# Mutational analysis of a minibinder against a DUF3467 domain-containing protein

The target is a DUF3467 domain-containing protein from a Trueperaceae bacterium.

Target sequence: MADDQGRPNAPQGARPMKLEIDAETAKGRFVNAAIVTHTEDAFFIDFALAYPRQPVRVLGRMIMSPQHAKALLRTLADNVARFEKRVGEIPERPLPNVGQGDTEPSN

Starting binder sequence: MSEEERELVERIIREAEEIIRKYGAKGKVYYDPGSETFFIRINVDGFEIDIVLNIEALSPKLDEEWYELVLNFVDSLLFNIKTGRWSFRLR

A model of the two together, with the target as the first chain:
């Protein structure tokens, strides 16, 4: 057999899942605000655009399990850390009463 | 942060917390000048709600229009919660 593709074909009836995004979603939506809360079973993240002289517009509500929300938090933190190493520190100030960390603030 | 901005931030915090109390809720408002972001926590009717509102991306400065926006944001959210127009239920 001369058709070694490096990945075996799945049996009939199983197919790789495709990633799809419709054209409207692919445009994306700029947000500058989020409203975060949880119930026993889910986290709600409402992303909003809050621009002066306009009503605040919630542009999307994302609902995820607590396990997923915790994993997303870690993933976002890691991605932000990589951004800062490559691009530069994102400005912020230390919060008051944070005395447990040994991380030094940098400009 | 200029002295004018500091005084405006303090006014925003004070008045937003007054609105929170008007609705019978508890809350705290914090502003981080480094990220130019308001963090607002509200406990109302058994919900713990956190708002993150960033100014930096849309404006070079914090001004009276942002003062009005922050107060309207808090007031409208709480009004909608109290009138049942804002719900955190999956049913």
């Amino acid at each position: 057999m001369a058709d070694d593709q490096g990945r075996p074909n799945a049996p009939q009836g199983a197919r790789p899942m495709k990633l799809e995004i419709d054209a409207e979603t692919a445009k994306g939506r700029f947000v500058n605000a989020a409203i975060v809360t949880h119930t026993e079973d889910a986290f709600f993240i409402d992303f909003a655009l809050a621009y002066p002289r306009q009503p605040v517009r919630v542009l999307g509500r994302m609902i995820m399990s607590p396990q997923h929300a915790k994993a997303l938090l870690r993933t976002l933190a890691d991605n932000v850390a990589r951004f800062e190493k490559r691009v530069g520190e994102i400005p912020e100030r230390p919060l008051p009463n944070v005395g447990q960390g040994d991380t030094e603030p940098s400009n | 942060m200029s002295e004018e901005e500091r005084e405006l931030v303090e006014r925003i915090i004070r008045e937003a917390e007054e609105i929170i109390r008007k609705y019978g809720a508890k809350g705290k408002v914090y502003y981080d000048p480094g990220s130019e972001t308001f963090f607002i926590r509200i406990n109302v009717d058994g919900f713990e709600i956190d708002i993150v509102l960033n100014i930096e991306a849309l404006s070079p400065k914090l001004d009276e229009e942002w003062y009005e926006l922050v107060l309207n944001f808090v007031d409208s959210l709480l009004f909608n919660i109290k009138t049942g127009r804002w719900s955190f239920r999956l049913r």

All structures and binding outcomes here are computed predictions, not measurements.

## Variant 1: Pro33His and Ile51Tyr

With Pro33His and Ile51Tyr swapped in, the binder is predicted to be weaker than the starting design. Binder loop residue 33 stops touching target Arg93, and neighboring binder Asp32 loses its hydrogen bond to the Arg93 backbone. On binder strand 3, Tyr51 keeps target Ile35 and adds Ala33. Either the loosened loop or the bulkier ring could be responsible, and neither mutation is kept.

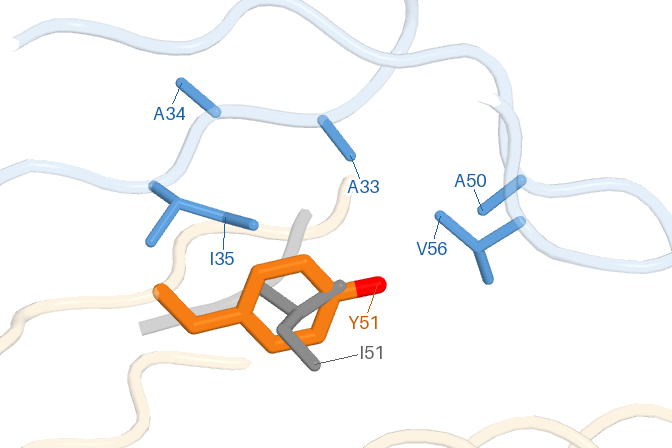
Ile51Tyr near target Ala33 and Ile35, with the old side chain gray, the new one orange and target residues blue. The close-ups each come from a single predicted structure, whose polar contacts are dashed; the text goes by what most predictions agree on, which may be fewer bonds.

## Variant 2: Asp50Glu and Phe88Trp

Against the target, the Asp50Glu/Phe88Trp form is predicted to perform better than the starting design. Binder Glu50 preserves strand 3's backbone pairing with target Val36, and loop residue Trp88 rests on target Thr37 and Phe44, as phenylalanine did. Binder Val52 gains contact with target Ala34. A larger aromatic surface may help, although its effect is not isolated. Both mutations are carried forward.

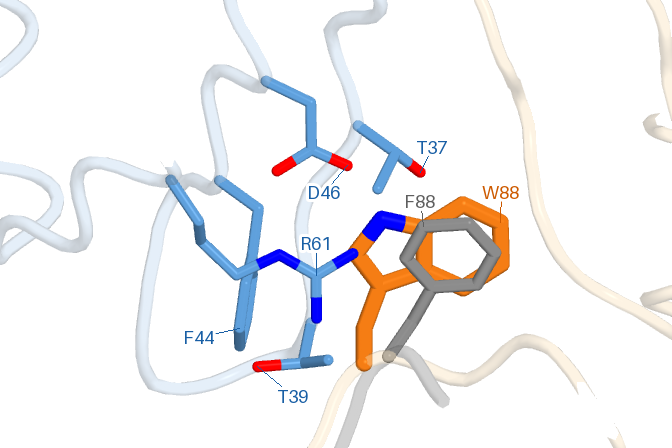
Phe88Trp beside target Thr37, Phe44 and Arg61.

## Variant 3: Ile49Gln and Leu58Ser

Ile49Gln with Leu58Ser is expected to impair binding. The binder's loop leucine lay against target Phe30, Asn32 and Tyr51, whereas the small, polar serine holds none of them. Gln49 on strand 3 meets target Thr37, but the binder shifts and loses hydrogen bonds to target Thr37 and Asn32. The pair is discarded.

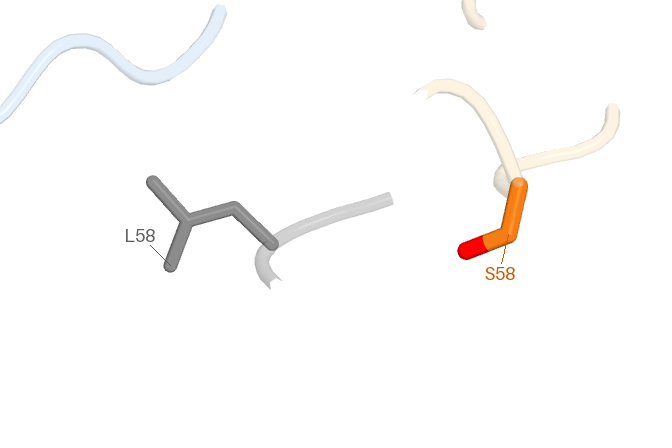
Leu58Ser, with the old binder overlaid on the new pose and no target residue near enough to draw.

## Variant 4: Glu10Lys, Gly34Lys and Trp66Val

Modeled with Glu10Lys, Gly34Lys and Trp66Val, the binder performs like the best design so far. Position 10 on helix 1 lies outside the interface, loop residue Lys34 reaches target Glu92, and Val66 on helix 2 gives up target Pro52. Binder Leu58 trades target Phe30 and Asn32 for Pro52, while binder Phe73 gains packing. These changes may cancel out, and none is retained.

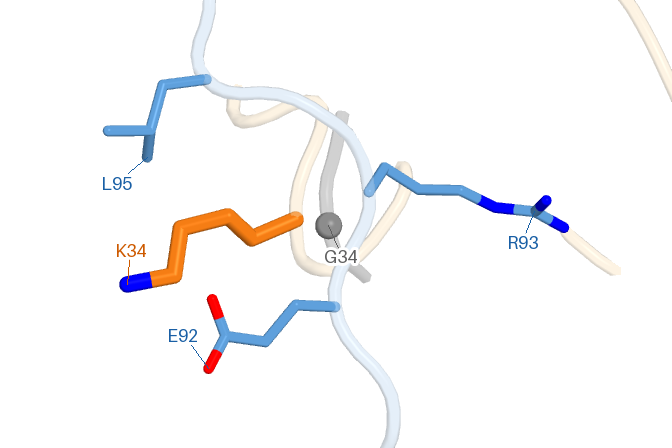
Gly34Lys near target Glu92, Arg93 and Leu95.

## Variant 5: Gly34Ala, Asn54Asp and Trp88Tyr

The predicted effect of Gly34Ala, Asn54Asp and Trp88Tyr is improved target engagement. Binder Ala34 adds a methyl group and contacts target Pro91 and Glu92, which glycine only grazed. Asp54 on strand 3 keeps its hydrogen bonds to target Asn32 and now packs against it. Tyr88 adds target Arg61 to the tryptophan's partners, and binder Tyr30 and Phe39 pick up target Pro96 and Leu95, respectively. Any of these gains could contribute, and all three mutations are adopted.

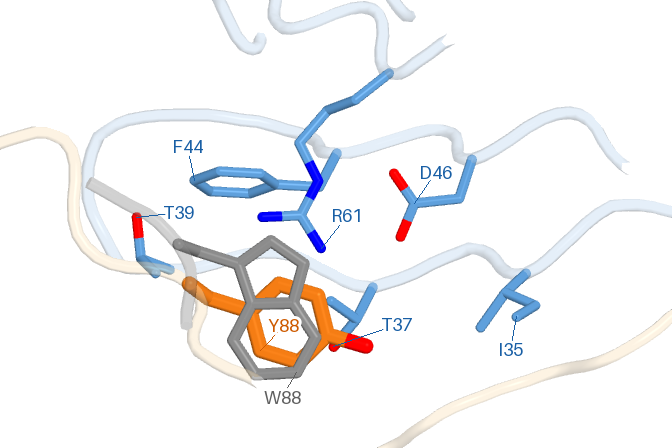
Trp88Tyr among target Thr37, Phe44, Asp46 and Arg61.

## Variant 6: Ile49Ala and Leu53Ala

Ile49Ala and Leu53Ala make the modeled design bind far worse. Both original side chains hardly touch the target, yet trimming them slides strand 3 by two residues: binder Val52 now pairs with target Val36, and binder Asp54 with target Ala34. The larger hydrophobic residues plausibly hold the strand in position, and both stay.

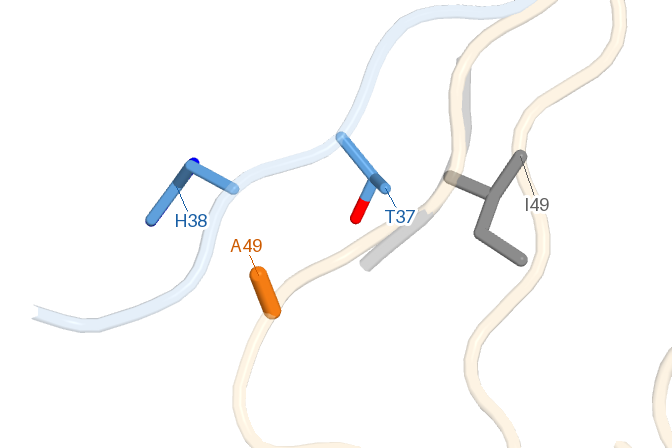
Ile49Ala near target Thr37 and His38, with the old binder superimposed on the new pose.

## Variant 7: Glu50Leu and Leu69Tyr

Introducing Glu50Leu and Leu69Tyr gives a weaker predicted binder. Leu50 retains the backbone bond to target Val36. On helix 2, Tyr69 keeps the leucine's partners (target Ala50, Tyr51, Pro52 and Val56) and adds hydrogen bonds to the target backbone. However, binder Val52 and Glu65 lose packing on target Ala34 and Arg53, respectively. The contacts do not clearly explain the decline, and the variant is dropped.

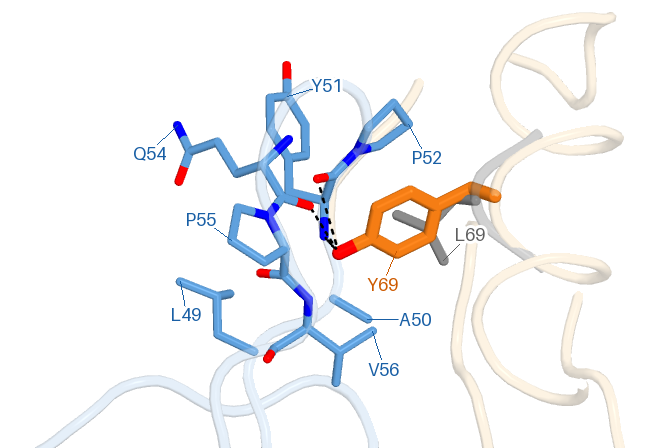
Leu69Tyr beside target Tyr51, Pro52, Gln54 and Val56.

## Variant 8: Phe47Tyr, Glu48Lys and Glu50Ala

The Phe47Tyr/Glu48Lys/Glu50Ala form is computed to be on a par with the best design so far. Along strand 3, residue 47 remains peripheral, while residues 48 and 50 keep their backbone hydrogen bonds with target Thr37 and Val36. Reliance on the backbone may explain why even a charge reversal is tolerated. These mutations are not carried forward.

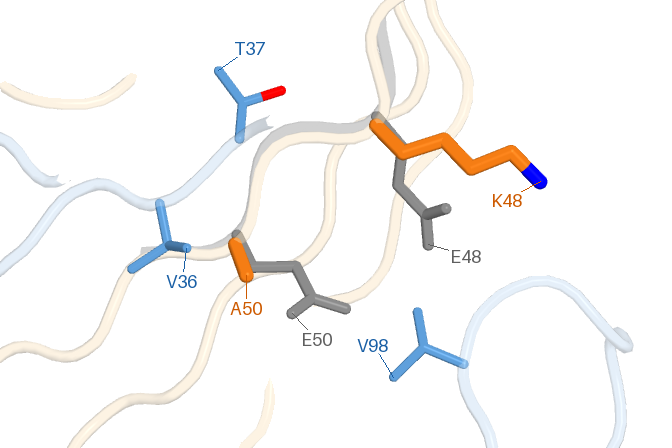
Glu48Lys and Glu50Ala near target Val36, Thr37 and Val98.

## Variant 9: Tyr31Thr, Asp54Tyr and Leu58His

Tyr31Thr, Asp54Tyr and Leu58His are expected to impair binding severely. Thr31 on strand 1 loses a marginal contact with target Arg93, while Tyr54 preserves the interactions with target Asn32. His58 lets go of target Asn32 and Tyr51, again suggesting that leucine suits this patch, although the effects cannot be separated. All three are rejected.

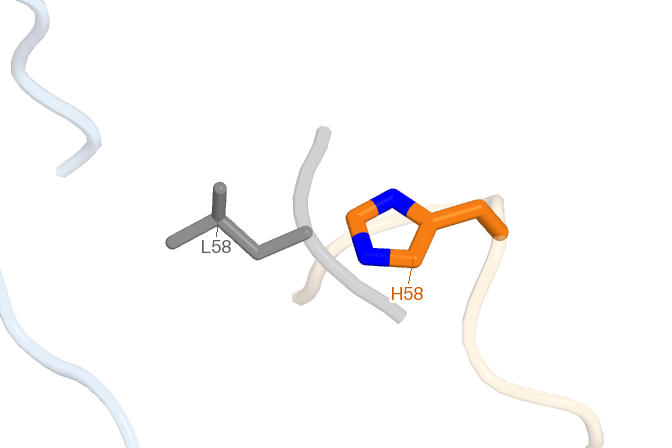
Leu58His, with the old binder laid over the new pose and no target residue within drawing range.

## Variant 10: Arg41Lys and Asp54Gln

Modeled with Arg41Lys and Asp54Gln, the binder underperforms the best design so far. On strand 2, lysine loses the arginine's contact with target Val98. Gln54 still hydrogen-bonds to target Asn32 but no longer packs against it, and binder Leu58 leaves target Asn32 and Tyr51. Intact strand pairing apparently cannot offset the lost packing, and neither mutation is kept.

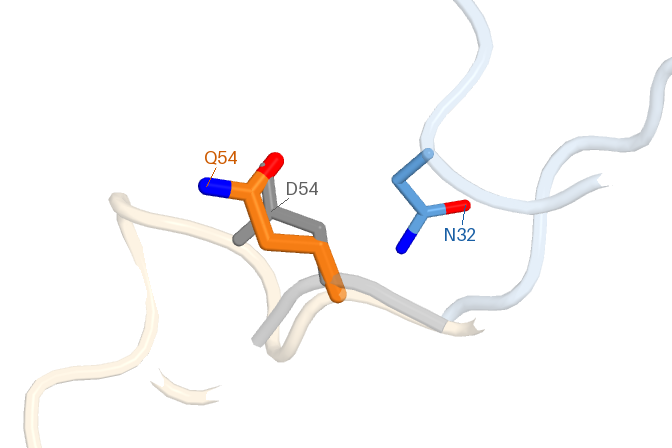
Asp54Gln next to target Asn32.

## Variant 11: Pro33Gly and Phe73Val

Predicted target engagement is greatly reduced by Pro33Gly and Phe73Val. On helix 2, phenylalanine spans target Ile35 and Val56, whereas valine reaches only Val56, probably leaving a hydrophobic gap. Binder residue 33 has no stable contact before or after, though glycine could make its loop more flexible. The variant is set aside.

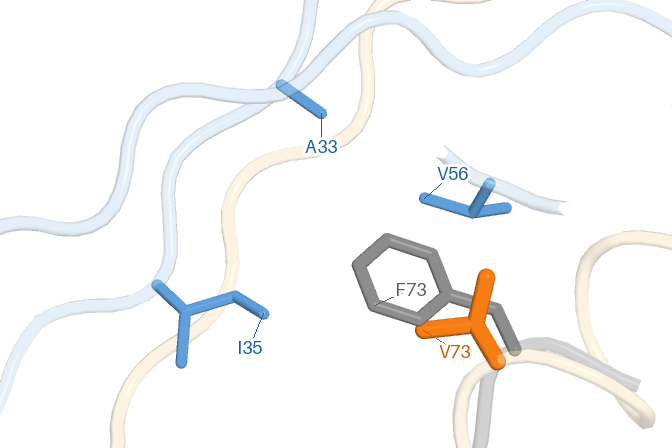
Phe73Val facing target Ala33, Ile35 and Val56.

## Variant 12: Arg6Glu, Lys28Glu and Ser35Ile

Arg6Glu, Lys28Glu and Ser35Ile leave predicted binding about the same. The charge reversals, on helix 1 and strand 1, affect residues without persistent target contact in either model. Loop residue Ile35 settles against target Pro91 with no evident net benefit. The best design so far is unchanged.

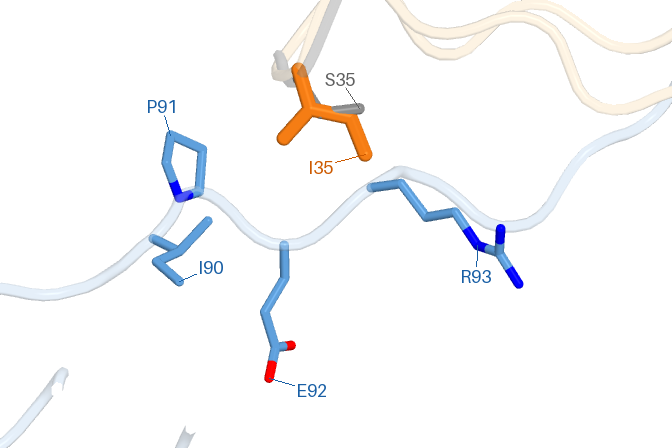
Ser35Ile near target Ile90, Pro91 and Glu92.

## Variant 13: Leu69Met, Leu77Met and Tyr88Gln

With Leu69Met, Leu77Met and Tyr88Gln in place, the binder is predicted to end up weaker. Met77 on helix 2 gains packing on target Ile35, but Met69 loses target Tyr51 and Val56. Gln88 abandons target Thr37, Phe44 and Arg61, and binder Ser87 loses its hydrogen bond to that arginine. Removal of the aromatic ring is a likely contributor. None of the three is retained.

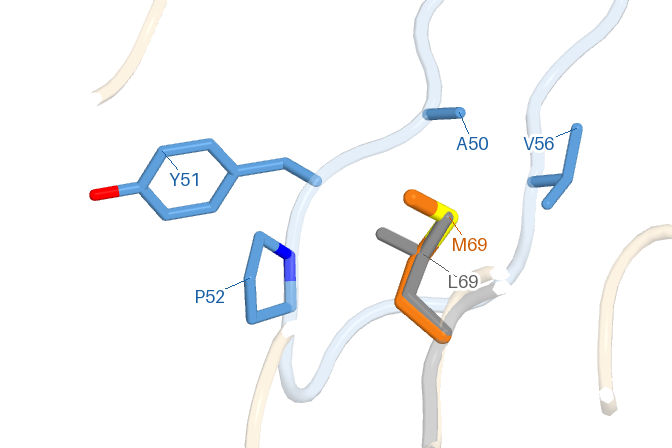
Leu69Met beside target Ala50, Tyr51, Pro52 and Val56.

## Variant 14: Leu58Glu and Glu65Asn

Against the target, the Leu58Glu/Glu65Asn form is computed to perform worse than the best design so far. Charged Glu58 fails to hold target Asn32 and Tyr51. On helix 2, Asn65 gains target Pro52 but replaces a salt bridge to target Arg53 with a hydrogen bond. Both losses may matter, and the pair is discarded.

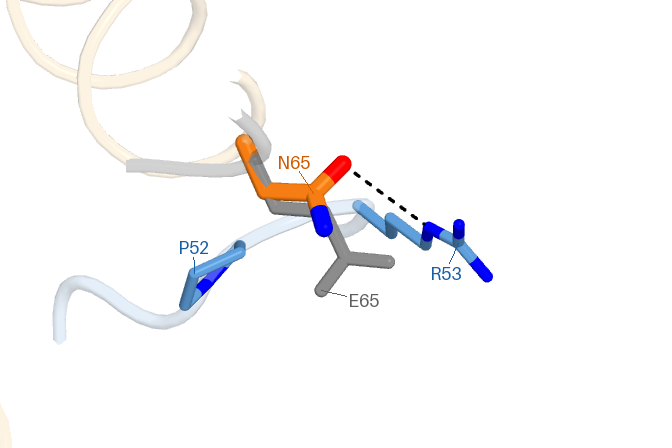
Glu65Asn near target Pro52 and Arg53.

## Variant 15: Leu58Gln and Glu65Met

Leu58Gln with Glu65Met is expected to weaken binding sharply. Gln58 only brushes target Tyr51. Met65 lies against target Pro52 and Arg53 but offers the arginine neither a salt bridge nor a hydrogen bond, which may explain the larger drop than in variant 14. Neither mutation is adopted.

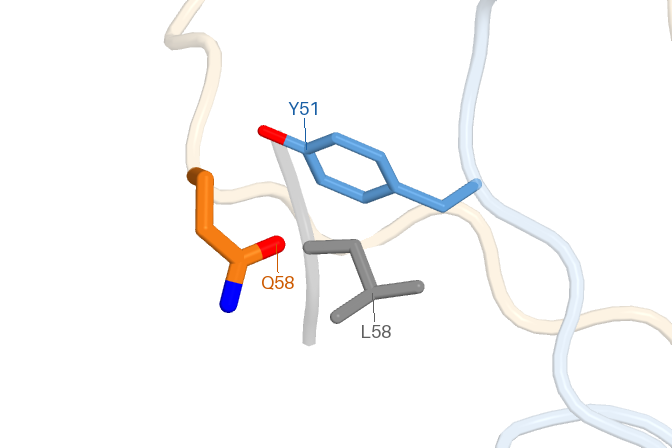
Leu58Gln near target Tyr51, with the old binder overlaid on the new pose.

## Variant 16: Phe47Tyr and Ser87Thr

Modeled with Phe47Tyr and Ser87Thr, the binder outperforms the best design so far. Tyr47 still only skims target Thr37, His38 and Thr39, and loop residue Thr87 keeps the backbone hydrogen bond with target Arg61, so the contacts do not explain the gain. Phe47Tyr also appears in the neutral variant 8, but neither variant isolates it. Both mutations are kept.

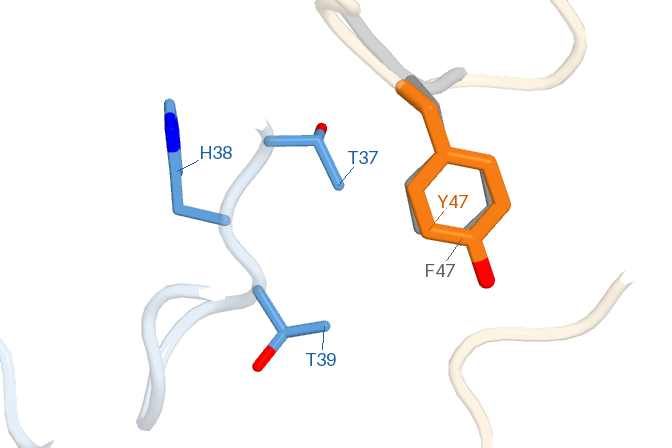
Phe47Tyr alongside target Thr37, His38 and Thr39.

## Final design

Variant 16 is the best overall, carrying Gly34Ala, Phe47Tyr, Asp50Glu, Asn54Asp, Ser87Thr and Phe88Tyr. It is predicted to bind far better than the starting design, and its interface is modeled with confidence.

Final binder sequence: MSEEERELVERIIREAEEIIRKYGAKGKVYYDPASETFFIRINVDGYEIEIVLDIEALSPKLDEEWYELVLNFVDSLLFNIKTGRWTYRLR

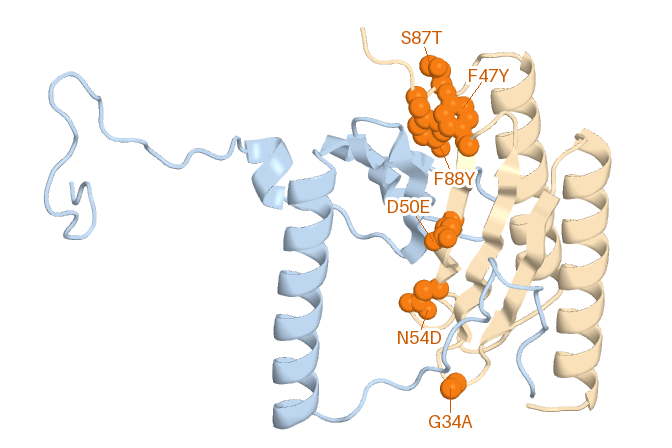
The final complex, with the target pale blue, the binder pale orange and side chains that differ from the start as orange spheres.

## What the target wants from a binder

The predictions favor a binder strand whose residues 48, 50, 52 and 54 make backbone hydrogen bonds along target Asn32 to Thr37. Side chains at binder 48 and 50 can vary, while 49 and 53 appear to need hydrophobic bulk to hold the register.

Around this strand, the favored binder places Ile51 and Phe73 on target Ile35, Leu58 on target Asn32 and Tyr51, and Leu69 on target Ala50 to Pro52 and Val56. It also has an aromatic residue at 88 against target Thr37 and Phe44, and an acidic residue at 65 opposite target Arg53. Binder Ala34, Tyr47, Asp54 and Thr87 accompany predicted gains.

Because every variant combines mutations, these preferences are inferences. The predictions argue against polar or charged residues at binder 58, shrinking 49, 53 or 73, and removing the ring at 88 or the charge at 65. Tyrosine at binder 51 or 69 adds contacts but appears only in variants with weaker predicted binding.